# Minibinder design against an actinomycete DUF2505 protein

The target is a DUF2505 domain-containing protein from Actinomycetes, and the sequence used may represent a single domain of it. The binding site combines a hydrophobic helical patch, a histidine-bearing strand and loop, and a second, largely nonpolar loop leading to a lysine.

Target sequence: MKIERSMHNDIPLADLFEMICTLAYQERKCLDAGALSHEVSVTRTHDGAVVKAKRKMPTVGFPALLRKFVPSGVTSTETVTWGPPDADGARSADLHVHFHGTPASMNGTIRMVAEGAGSSVIVDAEFKAHVPLIAGKVEKIAAPIILGVIDAEDATAEAWARGVR

Starting minibinder, 63 residues: MVEKVVVIPGDKDPNKLLVIVFYGEENFKDYAVRKSDYEEILRKFGGKPSAEELASELARRYD

In silico complex, binder last:
Amino acid sequence: MKIERSMHNDIPLADLFEMICTLAYQERKCLDAGALSHEVSVTRTHDGAVVKAKRKMPTVGFPALLRKFVPSGVTSTETVTWGPPDADGARSADLHVHFHGTPASMNGTIRMVAEGAGSSVIVDAEFKAHVPLIAGKVEKIAAPIILGVIDAEDATAEAWARGVR
Amino acid sequence: MVEKVVVIPGDKDPNKLLVIVFYGEENFKDYAVRKSDYEEILRKFGGKPSAEELASELARRYD
């Protein structure tokens, strides 16, 4: 199942990368998305960064099929590996998410690019359930939940940029 | 060691169950089991097999 989003931010591109590399921002992103618990790290590399987030999300109100895997919440580990900027300051990252205690993962890319005086973040990923008999059904019902989390995270980025803490 | 077992009704065949055995965060096996065969396995263990008993029996029958 394709997971695609393009999101504009009123944040200059260089400031956006510095925000992403801020531990307090990464913690706020987890909390605003509704995480019951979180553990985050940011590791600077030569020209990029590795952002890791392990968090437990509530599954109350999930469709019954999904709750069979995750009746008391879903813990995931997300790794975002940012590469160097190009000549225009744009960056790409590899995205990997493992959903603990499920047969599911998500893999893809995140790009950040300049857009006017601000920036744009483009998520291009694929969510896969690795049990063929149920993969299509699980992927179809999980996709809107995943997109809702991405939208909540984008709202945190916009609030943070306006100084909301 | 078996971490958990998930049982899901068959989507296209109401007489089939999908049984998924998790051995760790990224290690699992899935079985398509007739409902009658699953009920027989339950009866073998007094109606409530442990996850290890269930996984071992599924492996014996279907692996």

On the target, the helical patch comprises Leu65, Lys68 and Phe69. His98 sits on the strand, followed by the loop from His100 to Pro103, while the second loop runs from His130 to Ile134, just ahead of the helical Lys137. The binder faces this surface with three strands and adjoining loops.

All structures and effects on binding described here are computed, not measured. Mutations always refer to the binder, and each design is built on and compared with the current lead, initially the starting sequence.

## 1. Phe22Leu, Glu25Arg and Ala32Thr

This design is predicted to bind more weakly, and the starting sequence remains the lead. In the lead, Phe22 on strand 2 lies against the target's Phe69 and Gly101 to Pro103, loop residue Glu25 hydrogen-bonds to target His98 and His100, and Ala32 on strand 3 grazes target Leu133. The variant cannot be placed reliably. Losing the ring or reversing the charge could be responsible, but the mutations cannot be separated.

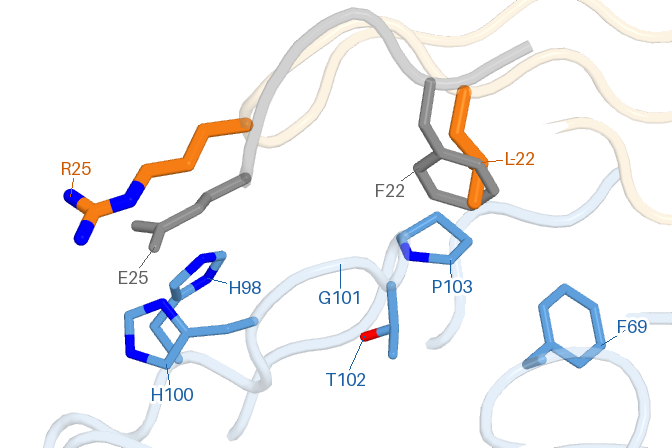
Phe22Leu and Glu25Arg near target Phe69, His98 and His100 to Pro103, with old side chains gray, new ones orange and target residues blue. Dashes in these pictures mark polar contacts in a single prediction; the text counts only contacts that most of the models share.

## 2. Leu18Val, Phe22Val and Glu25Asn

Predicted affinity is about unchanged, and the lead stays. On strand 2, Val18 keeps the target's Leu133 and Ile134 but loses Val131, while Val22 only brushes Gly101 and Pro103. Asn25 hydrogen-bonds to target His98 and the Gly101 backbone, letting go of His100. The binder's Ile20 gains target Ile134, and its Asp30 bonds to the Leu133 backbone. These gains may offset the smaller hydrophobic side chains.

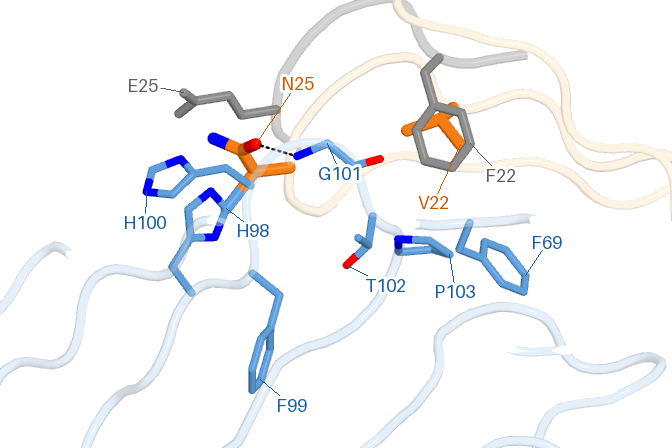
Glu25Asn and Phe22Val beside target Phe69 and His98 to Pro103.

## 3. Ile8Val, Lys16Met and Asp30Leu

The modelled interaction gets weaker, so the mutations are dropped. Ile8 on strand 1 originally meets the target's Leu65 and Phe69, Asp30 on strand 3 rests against target Val131, and Lys16 on strand 2 has no consistent partner. With no dependable bound structure for the variant, the contacts cannot show which change matters.

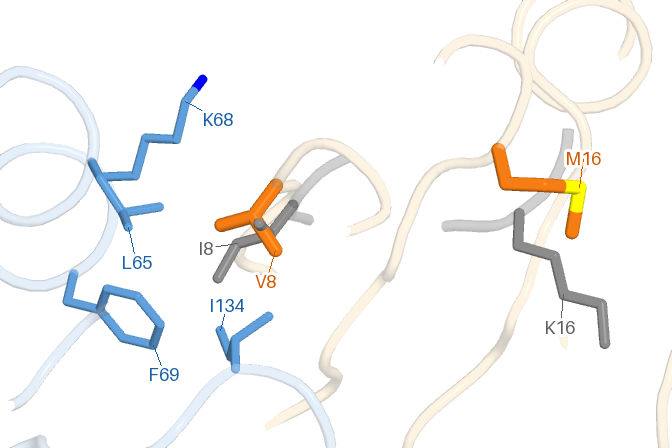
Ile8Val and Lys16Met, shown with target Leu65, Lys68, Phe69 and Ile134.

## 4. Glu26Leu

Glu26Leu alone is expected to reduce affinity and is not kept. Glu26 lies in the binder loop against the target's His98, and with leucine there the binding mode becomes uncertain. A carboxylate may suit this histidine-bearing, probably exposed edge better than a hydrocarbon does.

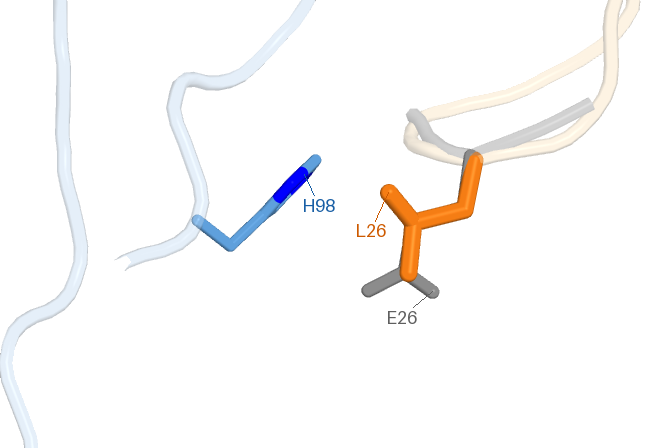
Glu26Leu next to target His98.

## 5. Ile8Val, Glu25Asp and Asp30Asn

This combination is predicted to bind much more tightly and becomes the current lead. Val8 keeps the target's Leu65 and trades Phe69 for Lys68 and Ile134. Asp25 remains hydrogen-bonded to both target histidines, His98 and His100, and adds a bond to the Gly101 backbone. Asn30 bonds to the backbone of target His130 and lies against Val131 and Pro132. Nearby, the binder's Leu18 shifts from target Leu133 to Pro132, and Ala32 settles against Leu133.

The new hydrogen bonds plausibly secure both target loops, since an amide can donate to a backbone carbonyl and a short acid has little flexibility to lose. No mutation can take sole credit, however, and Ile8Val is also part of the unfavorable design 3.

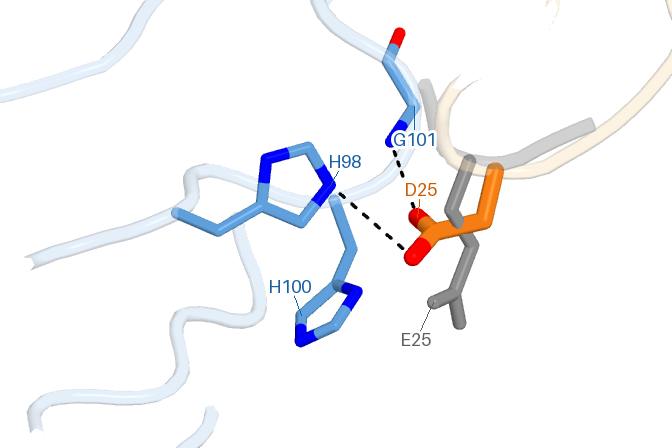
Glu25Asp with target His98, His100 and Gly101.

## 6. Glu26Leu

On the new lead, Glu26Leu is predicted to destabilize the complex greatly and is discarded. Leucine still touches the target's His98, but the binder's Val8 loses target Ile134 and its Ile20 loses Val131. Removing the loop's charge may therefore alter how the whole sheet sits.

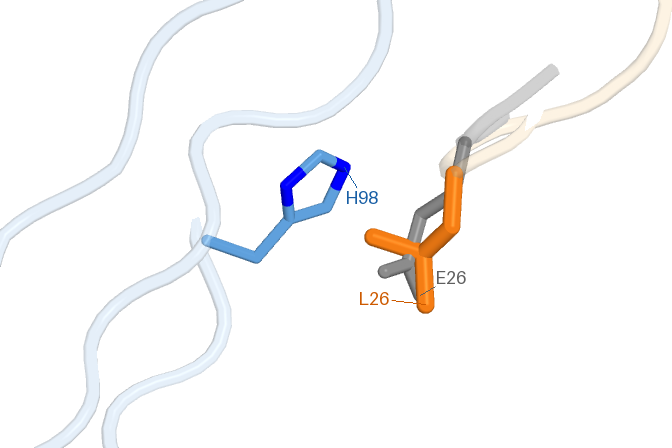
Position 26 changing from glutamate to leucine beside target His98.

## 7. Lys4Phe, Asp11Ser and Glu26Leu

This design is expected to be a much weaker binder, leaving the lead unchanged. In the lead, Lys4 on strand 1 hydrogen-bonds to the backbone of target Phe69 and Gly101, loop residue Asp11 forms a salt bridge with target Lys137, and Glu26 touches His98. The variant has no trustworthy placement. Phenylalanine cannot donate those bonds and serine has no charge, but Glu26Leu is already unfavorable alone, so their shares are unknown.

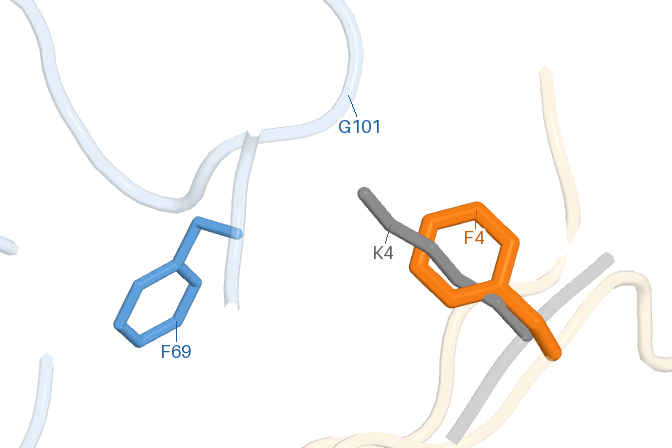
Lys4Phe, overlaid on the lead's pose, with target Phe69 and Gly101.

## 8. Phe22Trp

Phe22Trp is expected to enhance affinity and is carried forward. In the design 5 lead, Phe22 covers the target's Gly101, Thr102 and Pro103 but no longer reaches Phe69. Tryptophan keeps the loop contacts and regains Phe69. Its broader ring probably bridges loop and helix better, with glycine and proline offering good surfaces for a flat aromatic group.

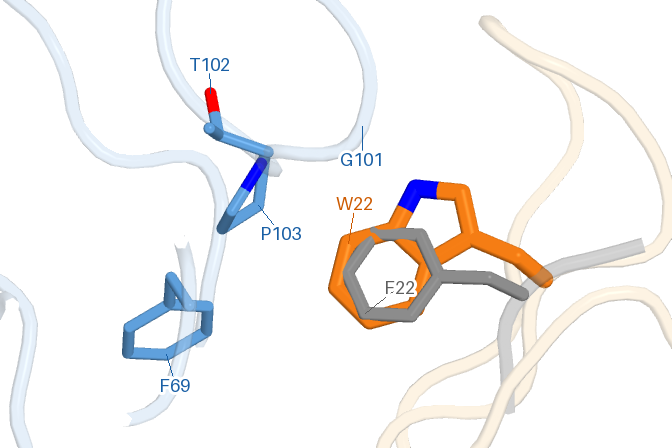
Phe22Trp among target Phe69, Gly101, Thr102 and Pro103.

## 9. Glu26Leu

With Trp22 in place, Glu26Leu is again predicted to bind more weakly and is set aside. Both side chains touch the target's His98 and no other contact changes, so contacts do not explain the loss. Its recurrence in different backgrounds suggests that glutamate's charge or polarity matters.

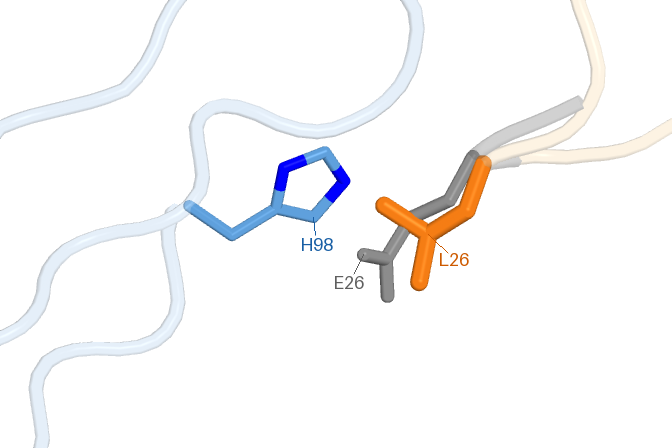
The Glu26Leu mutation and target His98.

## 10. Ile20Val

The modelled interaction gets stronger, making this the current lead. Ile20 on strand 2 presses against the target's Phe69 and Val131, whereas valine only skims them. The binder's Lys4 also loses its nonpolar contact with target Gly101 while keeping its hydrogen bonds. Reduced contact does not explain the gain, though the smaller side chain might let its neighbors seat more comfortably.

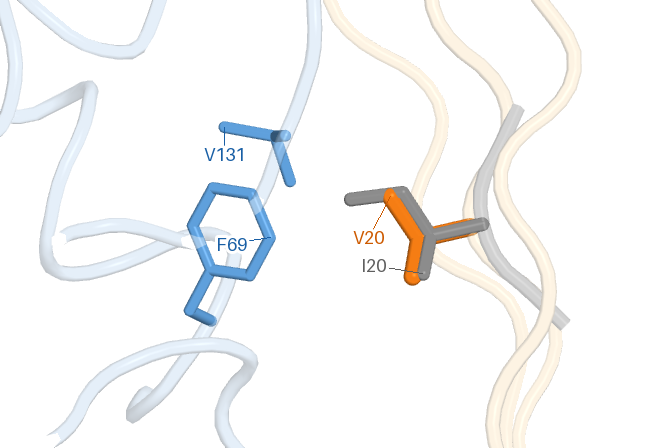
Ile20Val with target Phe69 and Val131.

## 11. Asp11Ile

Asp11Ile is expected to reduce affinity and is not adopted. Like aspartate, isoleucine touches the target's Ile134 and Lys137, but it cannot form the salt bridge to the lysine. The binder's Val8 also shifts from target Leu65 to Phe69. Nonpolar contact apparently does not make up for the charge pair.

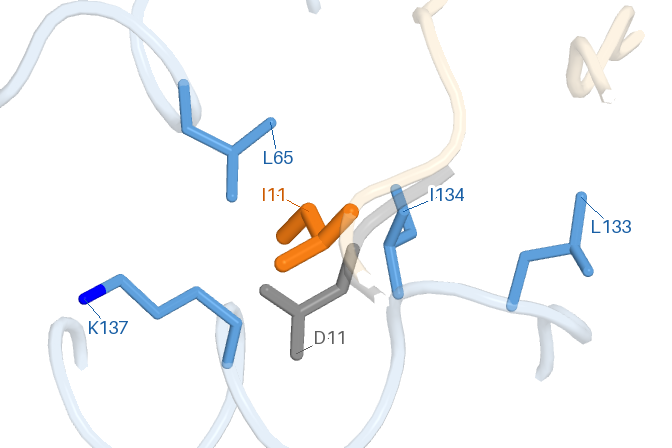
Asp11Ile near target Leu65, Leu133, Ile134 and Lys137.

## 12. Leu18Ala, Trp22Phe and Phe28Tyr

Together these are predicted to destabilize the complex, so the lead stands. Leu18 covers the target's Val131, Pro132 and Ile134, whereas alanine reaches only Leu133. Phe22 loses target Pro103, and Tyr28 on strand 3 keeps Pro103 and adds His130.

The binder's Asp11 exchanges its salt bridge and Ile134 contact for a backbone bond to target Leu133, and Asn30 loses its bond to His130. Closer contacts from Lys4 and Val20 do not appear to compensate. Undoing Phe22Trp probably contributes, but the individual effects are unresolved.

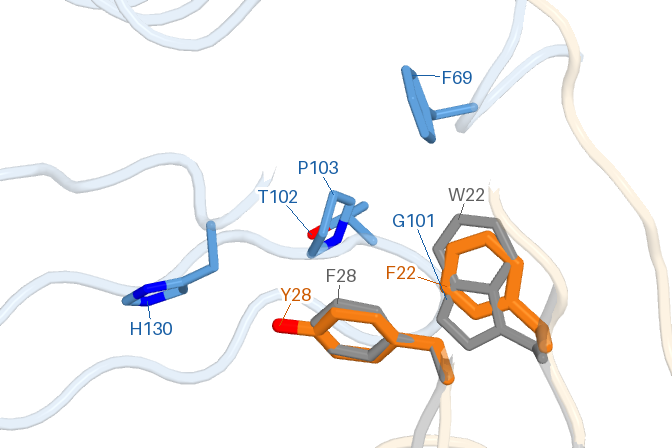
Trp22Phe and Phe28Tyr with target Phe69, Gly101 to Pro103 and His130.

## 13. Val20Asp

Val20Asp is predicted to bind far more weakly and is rejected. Valine sits lightly against the target's Phe69 and Val131, and the aspartate variant finds no convincing bound arrangement. A charge between these nonpolar groups would be costly to strip of water, and aspartate also favors strands less. The position seems to need hydrophobic character even where contact is light.

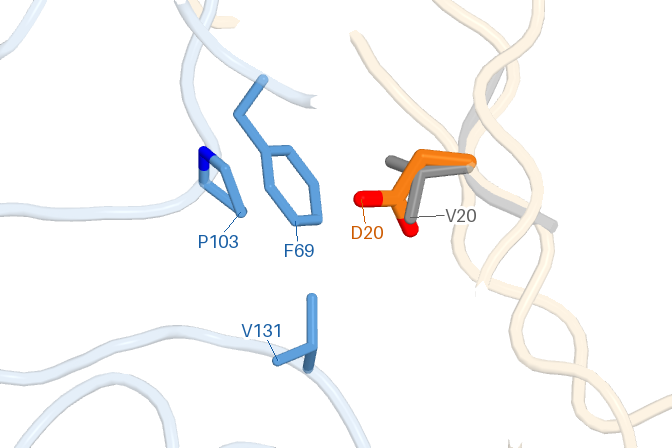
Val20Asp, superimposed on the lead's pose, with target Phe69, Pro103 and Val131.

## 14. Asp25Glu

Restoring glutamate is expected to give a weaker binder, so Asp25 stays. Aspartate hydrogen-bonds to the target's His98, His100 and Gly101 backbone, while glutamate merely rests against His100. The binder's Trp22 and Glu26 pick up bonds to Gly101 and His98 respectively, but Asp11 loses its salt bridge. With charge unchanged, side-chain length is the likely cause, which supports a role for Glu25Asp in design 5.

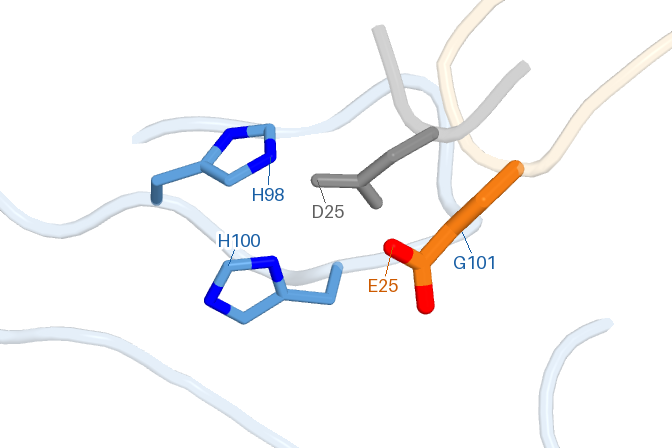
Asp25Glu beside target His98, His100 and Gly101.

## 15. Val8Phe

The modelled interaction gets much weaker, and valine is retained. Phenylalanine keeps the target's Leu65, Lys68 and Ile134 and adds Phe69, while the binder's Val7 gains a backbone bond to Lys68 and Lys4 regains contact with Gly101. However, binder residues Val6, Asp11 and Ala32 lose close contact with target Phe69, Lys137 and Leu133 respectively. The ring may be wedging its neighbors away from their partners.

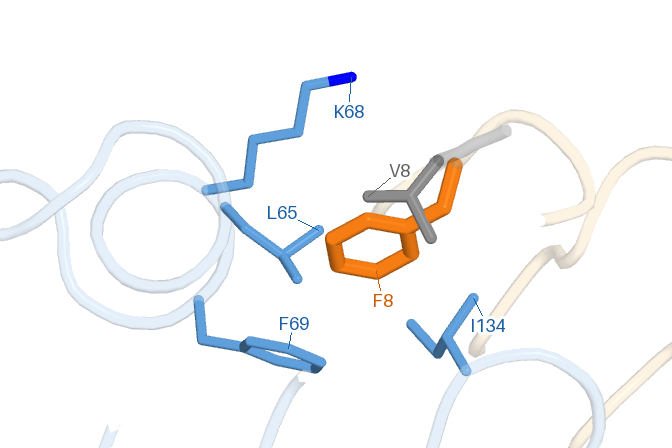
Val8Phe amid target Leu65, Lys68, Phe69 and Ile134.

## 16. Asp11Tyr

Asp11Tyr is predicted to bind more weakly and is not carried forward. Tyrosine retains contact with the target's Ile134 and Lys137 and extends to Leu65, and the binder's Lys12 now meets target Leu133. Yet the salt bridge is gone. As with isoleucine, this suggests that charge is worth more here than a larger side chain.

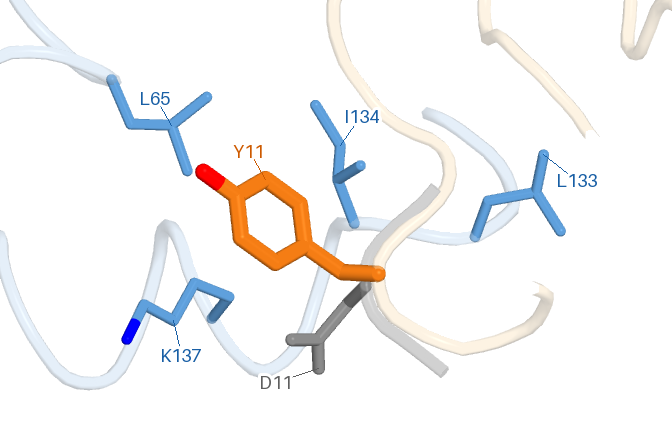
Asp11Tyr with target Leu65, Leu133, Ile134 and Lys137.

## 17. Lys4Gln

Lys4Gln is expected to reduce affinity sharply, and the lead is kept. Lysine links the backbones of target Phe69 and Gly101, and without it the binder's position is poorly defined. Glutamine can donate hydrogen bonds but is shorter and neutral, so reach, charge or both probably matter. That also fits the result for the design containing Lys4Phe.

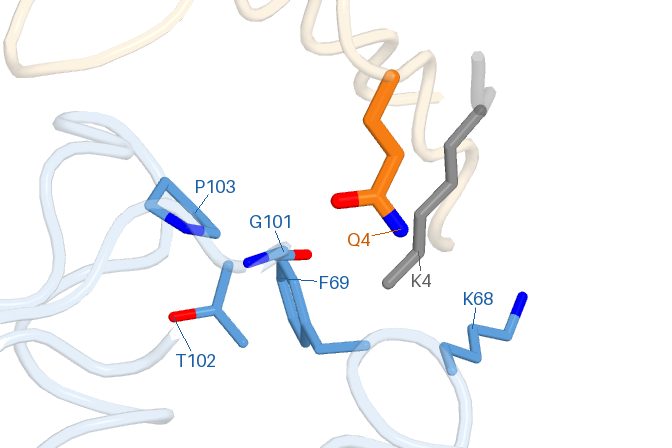
Lys4Gln near target Lys68, Phe69 and Gly101 to Pro103.

## 18. Phe28Thr

Phe28Thr is expected to be a far weaker binder and is not taken up. Phe28 lies against the target's Pro103, and the threonine variant yields no reliable complex. Aromatic rings stack well on proline, and a small polar side chain probably leaves that surface uncovered.

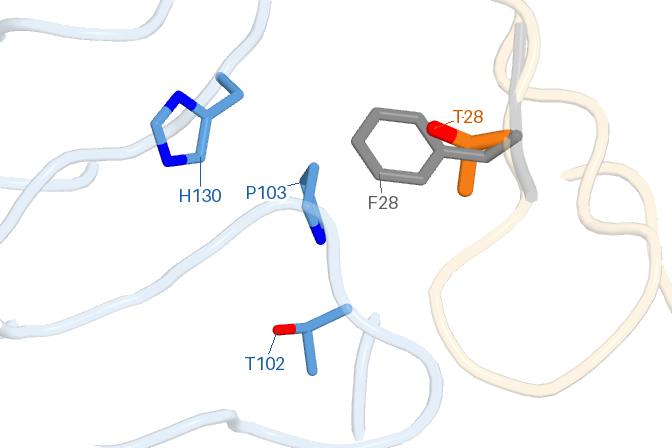
Phe28Thr, laid over the lead's pose, with target Thr102, Pro103 and His130.

## What the target wants from a binder

The best design overall is design 10, carrying Ile8Val, Ile20Val, Phe22Trp, Glu25Asp and Asp30Asn. It is predicted to bind much more tightly than the start, with a confidently modelled interface, although real binding remains untested.

Final sequence: MVEKVVVVPGDKDPNKLLVVVWYGDENFKNYAVRKSDYEEILRKFGGKPSAEELASELARRYD

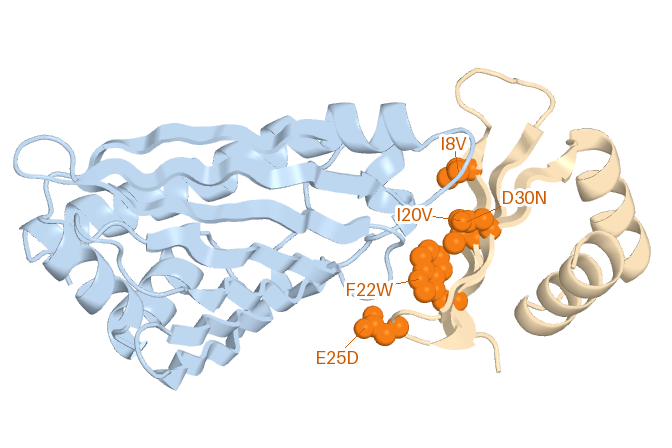
The final complex, with the target pale blue, the binder pale orange and side chains that differ from the start as orange spheres.

The predictions favor a hydrophobic binder sheet with side chains sized to fit. Trp22 spans the target's Phe69 and its Gly101 to Pro103 loop, and an aromatic residue at 28 covers Pro103. Valine suits positions 8 and 20, near the target's Leu65 and Phe69 respectively. The binder's Val6, Leu18 and Ala32 complete this surface, though none is tested alone.

Around it, the predictions favor specific polar partners: Lys4 for the target's Phe69 and Gly101 backbone, Asp11 for Lys137, the short Asp25 for His98 and His100, and Glu26 beside His98. Asn30 bonds to the target's His130 backbone, but its benefit is not isolated.

The changes to avoid, on these predictions, are a bulky ring at 8, an acid at 20, a longer acid at 25, a small polar residue at 28, and uncharged replacements at 4, 11 or 26.